# Reading a minibinder's interface with a pentapeptide repeat protein

The starting design is a helical minibinder of 65 residues that rests its first and fourth helices against a pentapeptide repeat-containing protein from Nostoc sp. Every structure and binding effect described here is a computer prediction, and none was measured.

Target sequence: MYLTVKSADSIFVSQQKISKQVADIKHLYLLKKSDKAHWDYLVLRNLSFIPDLSGADLSNKDISFRNLSRANLSNTNLRGANLSGSDLSYTNLSGADLMGANLLAANLTGAILTGADLTPLEIVNGRIVSFSKTDLSHAKLVGATAEGIDFDRAILFQTIMPNGVTKRNYY

Starting binder: SDEDLEELIKHAMKYDGFTREQAEEIAKAIMGKDEKELNKALKKYPSTEEAKDFLRELLEIQLQK

Here is the predicted structure of the unmutated complex.
């Protein structure tokens, strides 16, 4: 919590944007404009290529079956996005808005979902939040909003659940 | 940085079809956080509304830095 003084006659305690994390516009350009194979090639072949998509608006986008491993997706708007089958392993999804996102069969191994919003949305245009076959092994969901999510359909191994308790219900 | 500017120029040429001169004007406006110059360039050069909206989004991201 940070204070910004706005006038000579008042002092407010407000959240000032301090070192706001924002997307690298070159990475966002590549994600939105290059073909899928080129993007996946960069991620797989260049371990120094770590996409920074933080704070970006990817709402309702089809980013299914993409390799997004290791990406910074913190505070990203992913409402209604299709992430099915995507590799989101070791991503930073902290504070991300995933309301109504499709995570069917997504790989979230080792992902950080602290403070993320996974709340299912009412069905709009046939989209439903799905955790079926979603791999949450070693994921950290502390403080995530997950009301209405059926975690029994996901893979949970060494997963830190929204309440901070570690699950060990897969082998 | 000069490397970031050059990369953005190359992306604008490759993915949105701008000439090098057009891409330089657009990329410099975005990296320089100059909304007036970006809008001026987009008015001069043919591009789809989708491309214009995306380039304005990139400027907005830069303005947040």
């Amino acid at each position: 919590m940070y204070l910004t003084v706005k006038s000579a006659d008042s002092i407010f305690v407000s959240q000032q944007k301090i070192s706001k994390q924002v997307a690298d516009i070159k990475h966002l350009y590549l994600l939105k404009k290059s073909d899928k194979a080129h993007w996946d090639y960069l991620v797989l072949r260049n371990l120094s290529f770590i996409p920074d998509l933080s704070g970006a608006d990817l709402s309702n986008k089809d980013i299914s079956f993409r390799n997004l491993s290791r990406a910074n997706l913190s505070n990203t708007n992913l409402r209604g996005a299709n992430l099915s089958g995507s590799d989101l392993s070791y991503t930073n999804l902290s504070g991300a808005d995933l309301m109504g996102a499709n995570l069917l069969a997504a790989n979230l191994t080792g992902a950080i979902l602290t403070g993320a919003d996974l709340t299912p949305l009412e069905i709009v245009n046939g989209r439903i939040v799905s955790f079926s076959k979603t791999d949450l092994s070693h994921a950290k969901l502390v403080g995530a909003t997950a009301e209405g999510i059926d975690f029994d359909r996901a893979i949970l191994f060494q997963t830190i659940m929204p309440n901070g308790v570690t699950k060990r219900n897969y082998y | 940085s000069d490397e970031d500017l050059e990369e953005l120029i190359k992306h604008a040429m490759k993915y949105d079809g701008f000439t090098r001169e057009q891409a330089e004007e657009i990329a410099k406006a975005i990296m320089g956080k100059d909304e007036k110059e970006l809008n001026k360039a987009l008015k001069k050069y043919p591009s789809t509304e989708e491309a214009k909206d995306f380039l304005r989004e990139l400027l907005e991201i830069q303005l947040q830095k």

The binder straddles a target helix that displays Val22, Ile25, Leu28, Tyr29 and Leu30. Binder residues Leu8, His11 and Tyr15 meet it from helix 1, and Phe54, Leu55, Leu58 and Ile61 from helix 4. Around them, the binder's Asp4, Asp16 and Glu57 form salt bridges with the target's Lys26, Lys33 and Lys32, respectively.

Each mutant carries several swaps in the binder. It is built from, and compared with, the running best, which at first is the starting design.

## The middle of helix 1

What happens on swapping lysine 10 to leucine and histidine 11 to leucine?

Predicted affinity is much lower, and the starting design stays. His11 lay against the target's Lys26, Tyr29 and Leu30, while Lys10 had no lasting contact. The mutant cannot be placed reliably on the target, so the contacts offer no explanation and neither swap can be singled out.

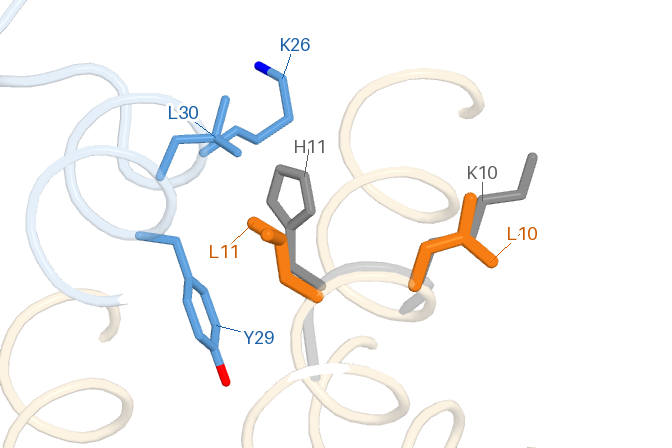
Histidine 11 to leucine and lysine 10 to leucine, laid onto the earlier pose, with old side chains gray, new ones orange and target residues Lys26, Tyr29 and Leu30 blue. The close-ups each come from a single predicted structure, whose polar contacts are dashed; some don't hold up in repeat predictions, and the text doesn't count them.

What if histidine 11 to leucine is paired with arginine 56 to lysine?

This mutant comes out ahead in the prediction and becomes the running best, carrying both swaps forward. Leu11 keeps the target's Lys26 and Tyr29 but leaves Leu30. The binder shifts: its Leu8 loses Tyr29, and its Asp4 trades the Lys26 salt bridge for hydrogen bonds to Ser19 and packing on Val22. Leucine plausibly suits the aromatic ring and the lysine's hydrocarbon stem. Position 56 makes no steady contact either way, though its share cannot be separated.

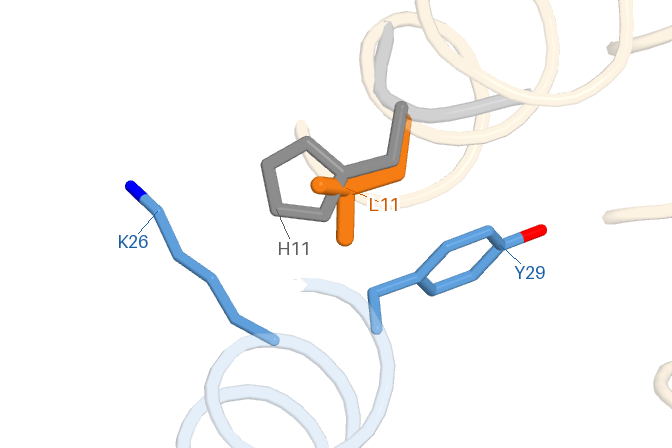
Histidine 11 to leucine beside target Lys26 and Tyr29, with the old binder laid onto the new pose.

## Charges around the interface

How does a mutant with glutamate 3 to lysine, leucine 11 to glutamate and glutamate 57 to arginine fare?

It falls far behind in the prediction, with no dependable pose. Glu3 only grazed the target's Ile18, but Leu11 rested on Lys26 and Tyr29, and Glu57 paired with Lys32. Putting a charge into a packing site and reversing a salt bridge could each be costly.

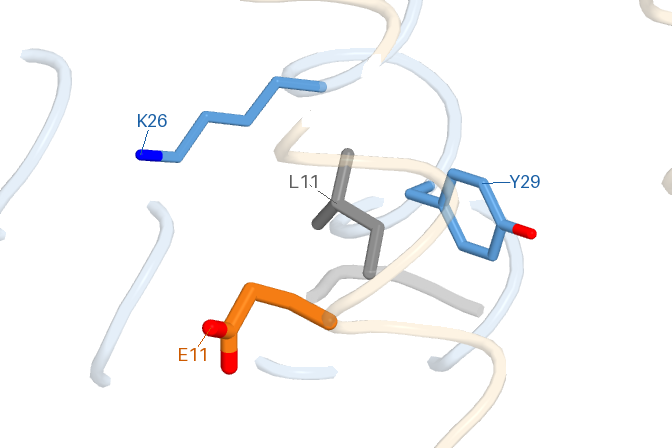
Leucine 11 to glutamate, laid onto the earlier pose near target Lys26 and Tyr29.

What about glutamate 7 to lysine together with glutamate 57 to arginine?

Predicted affinity is far lower, and the binder's placement is uncertain. Glu7 lay along the target's Ile18, Val22 and Lys26 and formed a salt bridge with that lysine. Glu57 bridged to Lys32, although it also sat near the target's own Asp57. Both swaps put positive charge where a target lysine was the partner, so repulsion is a reasonable inference.

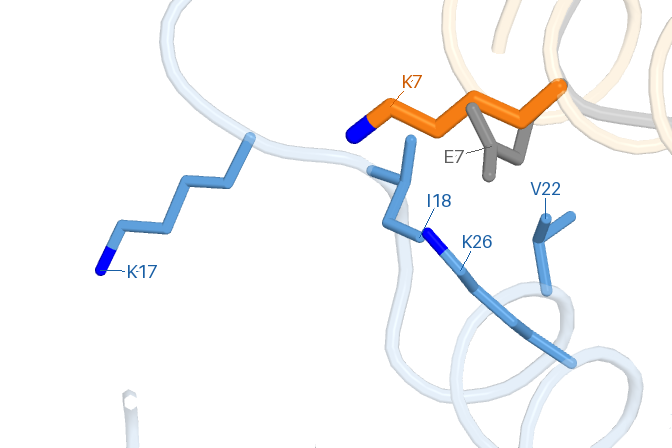
Glutamate 7 to lysine, laid onto the earlier pose among target Lys17, Ile18, Val22 and Lys26.

What follows from aspartate 4 to arginine and lysine 65 to glutamine?

The prediction puts this mutant far behind and finds no convincing pose. Asp4 hydrogen-bonded to the side chain and backbone of the target's Ser19. At the binder's tail, Lys65 formed salt bridges with the target's Asp24 and Asp52. Arginine cannot accept hydrogen bonds as aspartate does, and glutamine has no charge, so the binder may lose an anchor at each end of its chain.

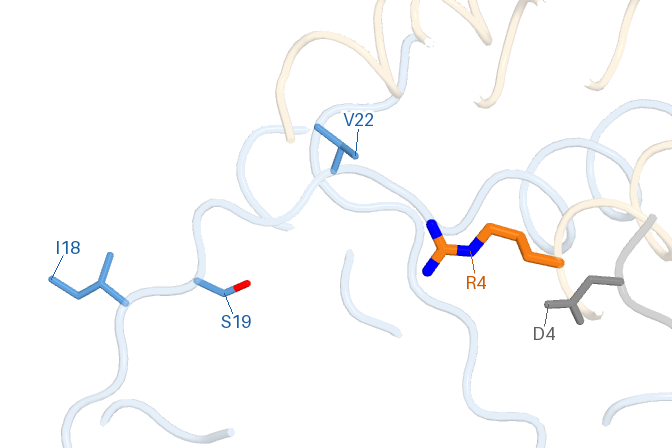
Aspartate 4 to arginine beside target Ile18, Ser19 and Val22.

## The center of the interface and its neighbors

Where do leucine 11 to phenylalanine, lysine 14 to glutamate and lysine 56 to arginine leave the design?

They leave it far behind in the prediction. Phe11 keeps the target's Lys26 and Tyr29 and adds Ile11 and Leu30. Position 14 goes from brushing the target's Asp35 and His38 to brushing its Ile11, and position 56 stays clear. The binder's Tyr15 even gains a hydrogen bond to His38. These contacts do not account for the loss.

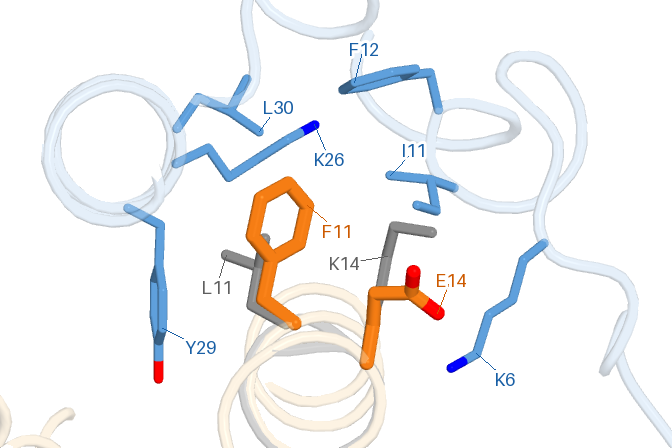
Leucine 11 to phenylalanine and lysine 14 to glutamate near target Ile11, Phe12, Lys26, Tyr29 and Leu30, with the old binder laid onto the new pose.

What comes of alanine 12 to valine, lysine 14 to serine and phenylalanine 54 to tyrosine?

Predicted affinity is much lower. The binder sits differently: Val12 lacks alanine's light touch on the target's Tyr29, and Ser14 meets Ile25 and Lys26. Phe54 had nestled against Leu28, Tyr29 and Lys32, whereas Tyr54 lies on Lys26 and Leu30 and hydrogen-bonds to the Lys26 backbone. The original site may not accommodate a hydroxyl, but the other swaps could also drive the move.

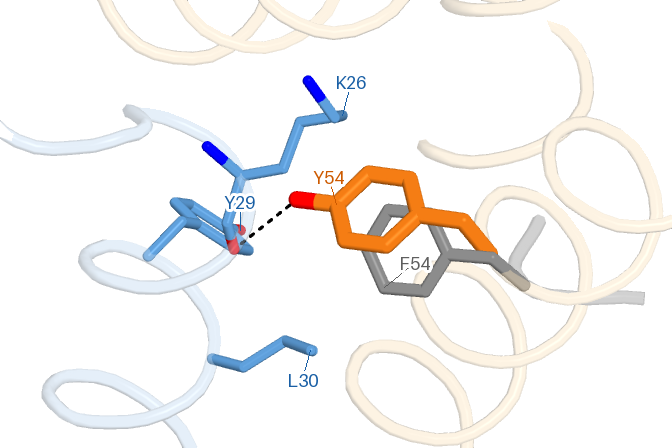
Phenylalanine 54 to tyrosine near target Lys26, Tyr29 and Leu30, with the old binder laid onto the new pose.

And if phenylalanine 54 to tyrosine comes with leucine 11 to glutamine and lysine 33 to glycine?

The mutant lands far behind in the prediction, without a trustworthy pose. Leu11 and Phe54 both leaned on the target's Tyr29, and both become more polar, which may weaken that packing. The binder's Lys33, in a loop, hardly reached the target's Gln21, though glycine could loosen the loop.

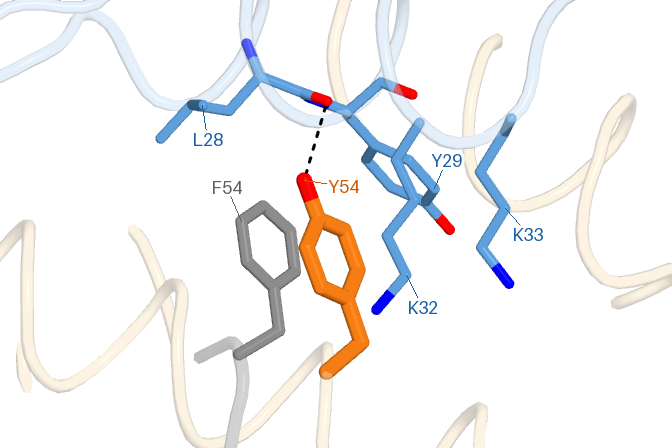
Phenylalanine 54 to tyrosine beside target Leu28, Tyr29, Lys32 and Lys33.

How do leucine 11 to phenylalanine, alanine 12 to methionine and lysine 14 to glutamate work together?

Their predicted affinity is far below that of the running best. In a different pose, Phe11 still meets the target's Lys26 and Tyr29, Glu14 hydrogen-bonds to His38, and Met12 has no steady partner. Added bulk at neighboring positions may unseat helix 1, although the contacts do not settle this.

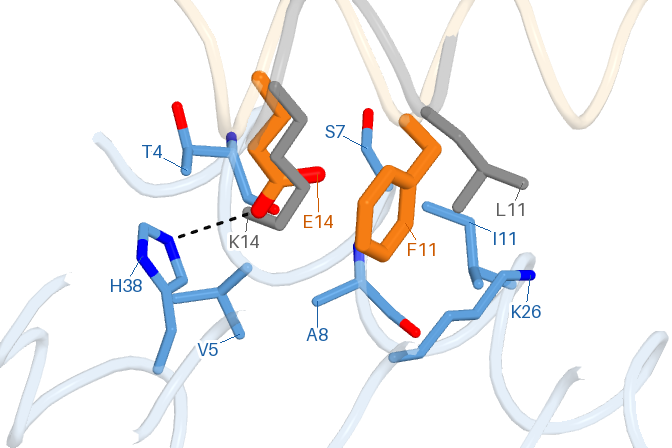
Leucine 11 to phenylalanine and lysine 14 to glutamate near target Thr4, Val5, Ser7, Ala8, Ile11, Lys26 and His38, with the old binder laid onto the new pose.

What is the effect of phenylalanine 54 to leucine with leucine 58 to tyrosine?

Predicted affinity is much lower, and no clear pose emerges. Phe54 covered the target's Leu28, Tyr29 and Lys32, and Leu58, a turn further along helix 4, covered Ile25. The swaps exchange the places of an aromatic and an aliphatic side chain, so the result suggests that shape matters at each spot.

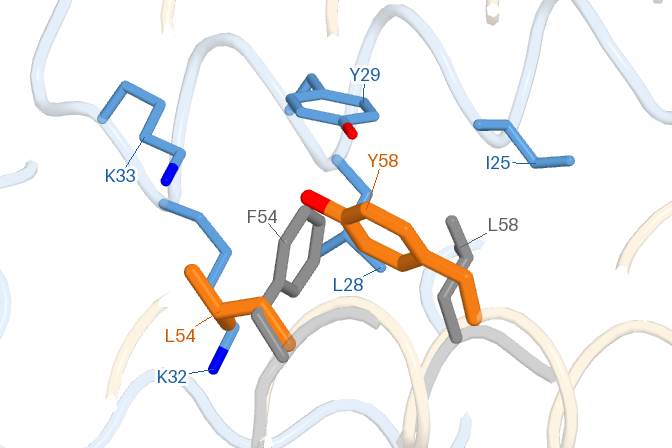
Phenylalanine 54 to leucine and leucine 58 to tyrosine, laid onto the earlier pose by target Ile25, Leu28, Tyr29, Lys32 and Lys33.

What does the prediction make of leucine 8 to phenylalanine and leucine 58 to methionine?

It places them far behind, with the binding pose unresolved. Both leucines pressed on the target's Ile25, and Leu8 also on Val22. The replacements are still hydrophobic, but one is bulkier and the other longer and more flexible. Either might disturb a close fit or the binder's own packing.

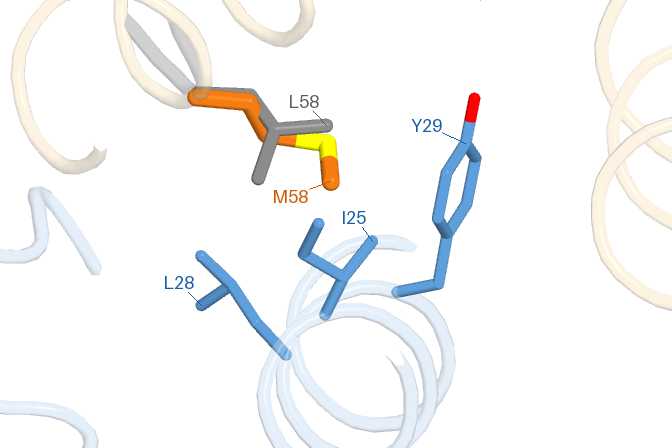
Leucine 58 to methionine, laid onto the earlier pose by target Ile25, Leu28 and Tyr29.

## Along helix 1

What results from lysine 10 to leucine, lysine 14 to glutamate and lysine 40 to glutamate?

Predicted affinity is higher, and all three swaps enter the running best. Position 10, previously without a partner, now packs on the target's Phe12. Glu14 leaves the fringe of Asp35 and His38 for the target's Ile11, and the binder's Glu7 gains Val13. Position 40, on helix 3, stays out of contact.

Helix 1 thus engages a hydrophobic target loop, and a more negative binder may also suit the lysine-rich site. No swap is isolated. Leu10 and Leu11 fared badly together in the first mutant, so their value apparently depends on the surrounding sequence.

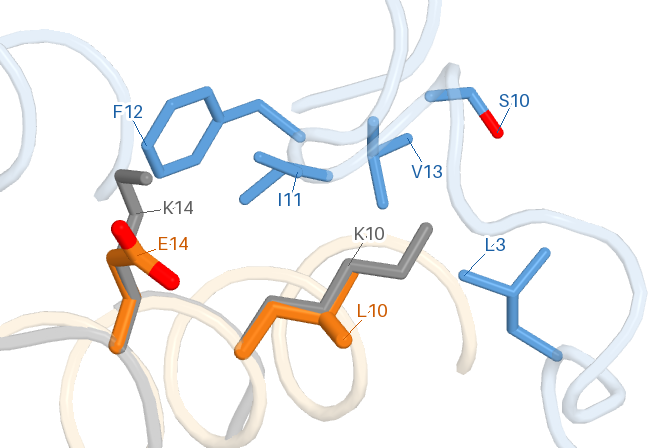
Lysine 10 to leucine and lysine 14 to glutamate near target Leu3, Ser10, Ile11, Phe12 and Val13, with the old binder laid onto the new pose.

How does the design respond to leucine 11 to phenylalanine and glutamate 14 to arginine?

It comes out far behind in the prediction. Leu11 had come to touch the target's Phe12 as well as Lys26 and Tyr29. Phe11 gives up Phe12 for Leu30, and Arg14 loses the target's Ile11. The binder shifts, its Asp4 returning from Ser19 to Lys26 as in the starting design. Losing hold of the target's loop is a likely cost.

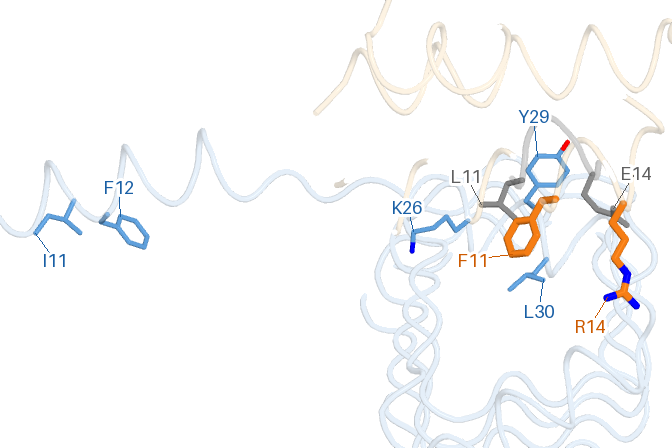
Leucine 11 to phenylalanine and glutamate 14 to arginine beside target Ile11, Phe12, Lys26, Tyr29 and Leu30.

What happens with aspartate 4 to glutamate and tyrosine 15 to aspartate?

Predicted affinity is far lower, and the pose cannot be pinned down. Tyr15 spread over the target's Tyr29, Leu30 and Lys33 and hydrogen-bonded to Asp35. Aspartate removes the ring and could repel Asp35. Glu4 keeps its charge, but its extra length may spoil the hydrogen bonds to the target's Ser19.

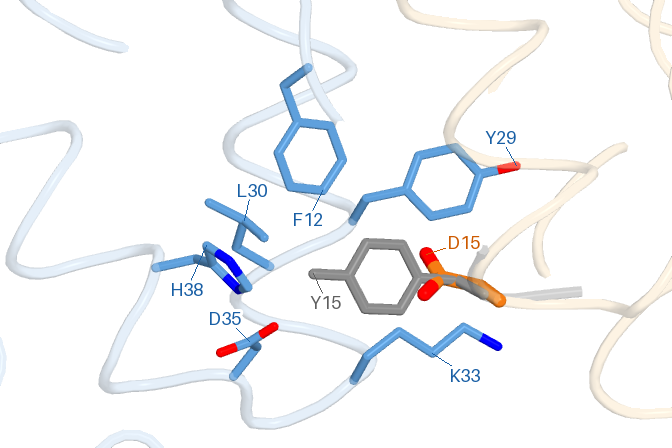
Tyrosine 15 to aspartate, laid onto the earlier pose by target Phe12, Tyr29, Leu30, Lys33, Asp35 and His38.

## Both contact helices

How does leucine 10 to aspartate fare alongside leucine 55 to phenylalanine?

The pair is far behind in the prediction. Asp10 loses the target's Phe12, and Phe55 lacks even leucine's faint contact with Tyr29. The binder's Glu7 comes away from Val13, Ile18 and Val22. Its Glu50 gains a salt bridge to the target's Lys33, and its Ile30 backbone a hydrogen bond to Gln21, but these apparently cannot replace the lost packing.

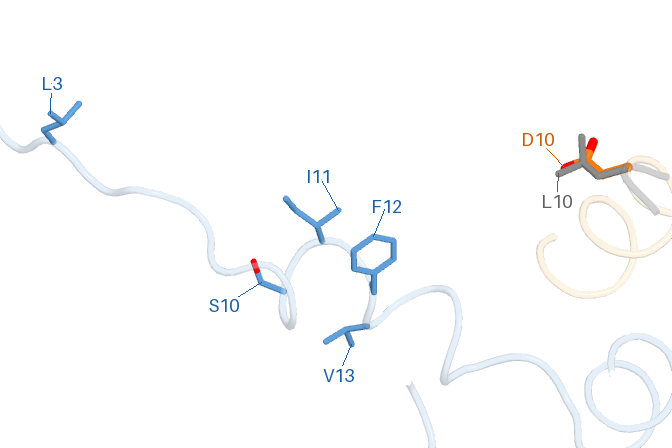
Leucine 10 to aspartate near target Leu3, Ser10, Ile11, Phe12 and Val13.

What about glutamate 57 to aspartate and isoleucine 61 to methionine?

Predicted affinity ends up much lower. Position 57 abandons the target's Lys32 and Asp57 for a salt bridge with Arg45. Ile61 had only skimmed the target's Leu28 and Ala56, while Met61 lies on Lys33, Ser34 and His38. The binder's Glu50 also loses its bridge to the target's Lys61. Helix 4 seems to have moved, perhaps because the shorter acid reaches Lys32 poorly.

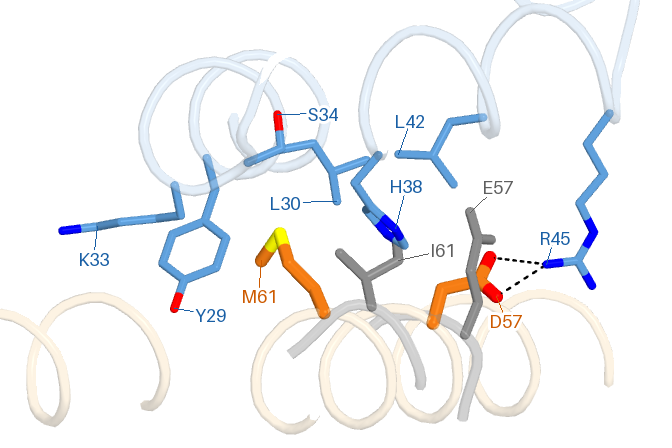
Isoleucine 61 to methionine and glutamate 57 to aspartate near target Tyr29, Lys33, Ser34, His38 and Arg45, with the old binder laid onto the new pose.

What follows from leucine 10 to lysine and leucine 11 to phenylalanine?

Predicted affinity is lower. Lys10 finds no steady partner, and Phe11 keeps the target's Lys26 and Tyr29 while exchanging Phe12 for Leu30. Neither position now holds Phe12, which plausibly explains the decline.

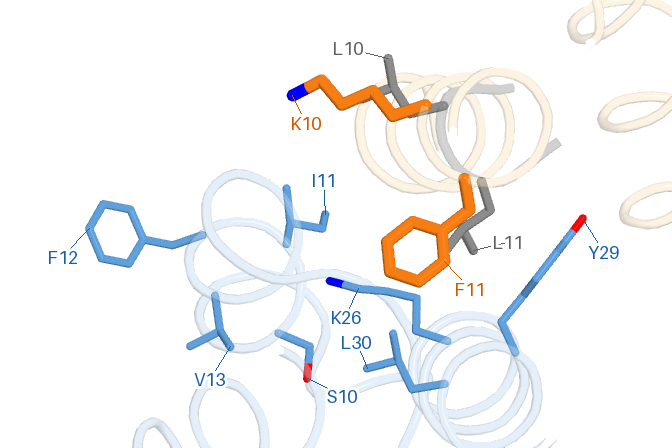
Leucine 11 to phenylalanine and leucine 10 to lysine beside target Ser10, Ile11, Phe12, Val13, Lys26, Tyr29 and Leu30.

## The whole interface

The best design overall differs from the start by lysine 10 to leucine, histidine 11 to leucine, lysine 14 to glutamate, lysine 40 to glutamate and arginine 56 to lysine. Its predicted affinity is much higher than the starting design's, and its interface is modelled with confidence.

Final binder: SDEDLEELILLAMEYDGFTREQAEEIAKAIMGKDEKELNEALKKYPSTEEAKDFLKELLEIQLQK

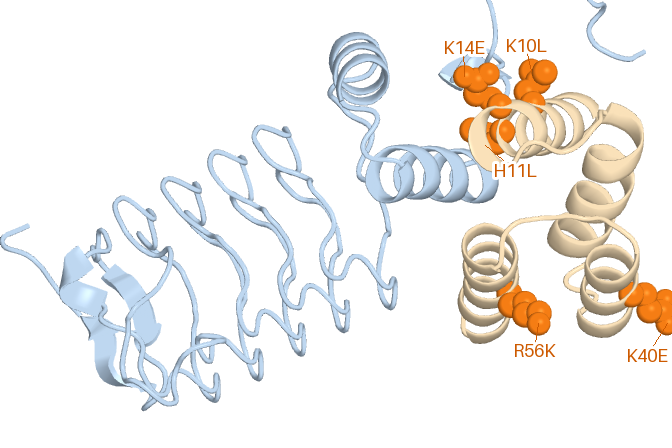
The final complex, with the target pale blue, the binder pale orange and side chains that differ from the start as orange spheres.

The predictions favor a close-fitting nonpolar center, though grouped swaps make each individual preference an inference. The binder's Leu8 and Leu58 cover the target's Ile25, while Phe54 and Tyr15 supply rings around Tyr29. Leu10 and Leu11 reach the target's Phe12, with Glu14 resting on its Ile11.

At the rim, the favored design has acids facing the target's lysines: Glu7 to Lys26, Asp16 to Lys33, Glu50 to Lys61 and Glu57 to Lys32. The binder's short Asp4 hydrogen-bonds to Ser19, and its positive Lys65 pairs with Asp52.

The predictions argue against making binder positions 4, 7 or 57 positive, stripping the ring from 15, or reshaping 8, 54 and 58. They also discourage glutamate, glutamine or phenylalanine at 11. Every mutant with that phenylalanine comes out behind in the prediction, even when the ring touches more of the target.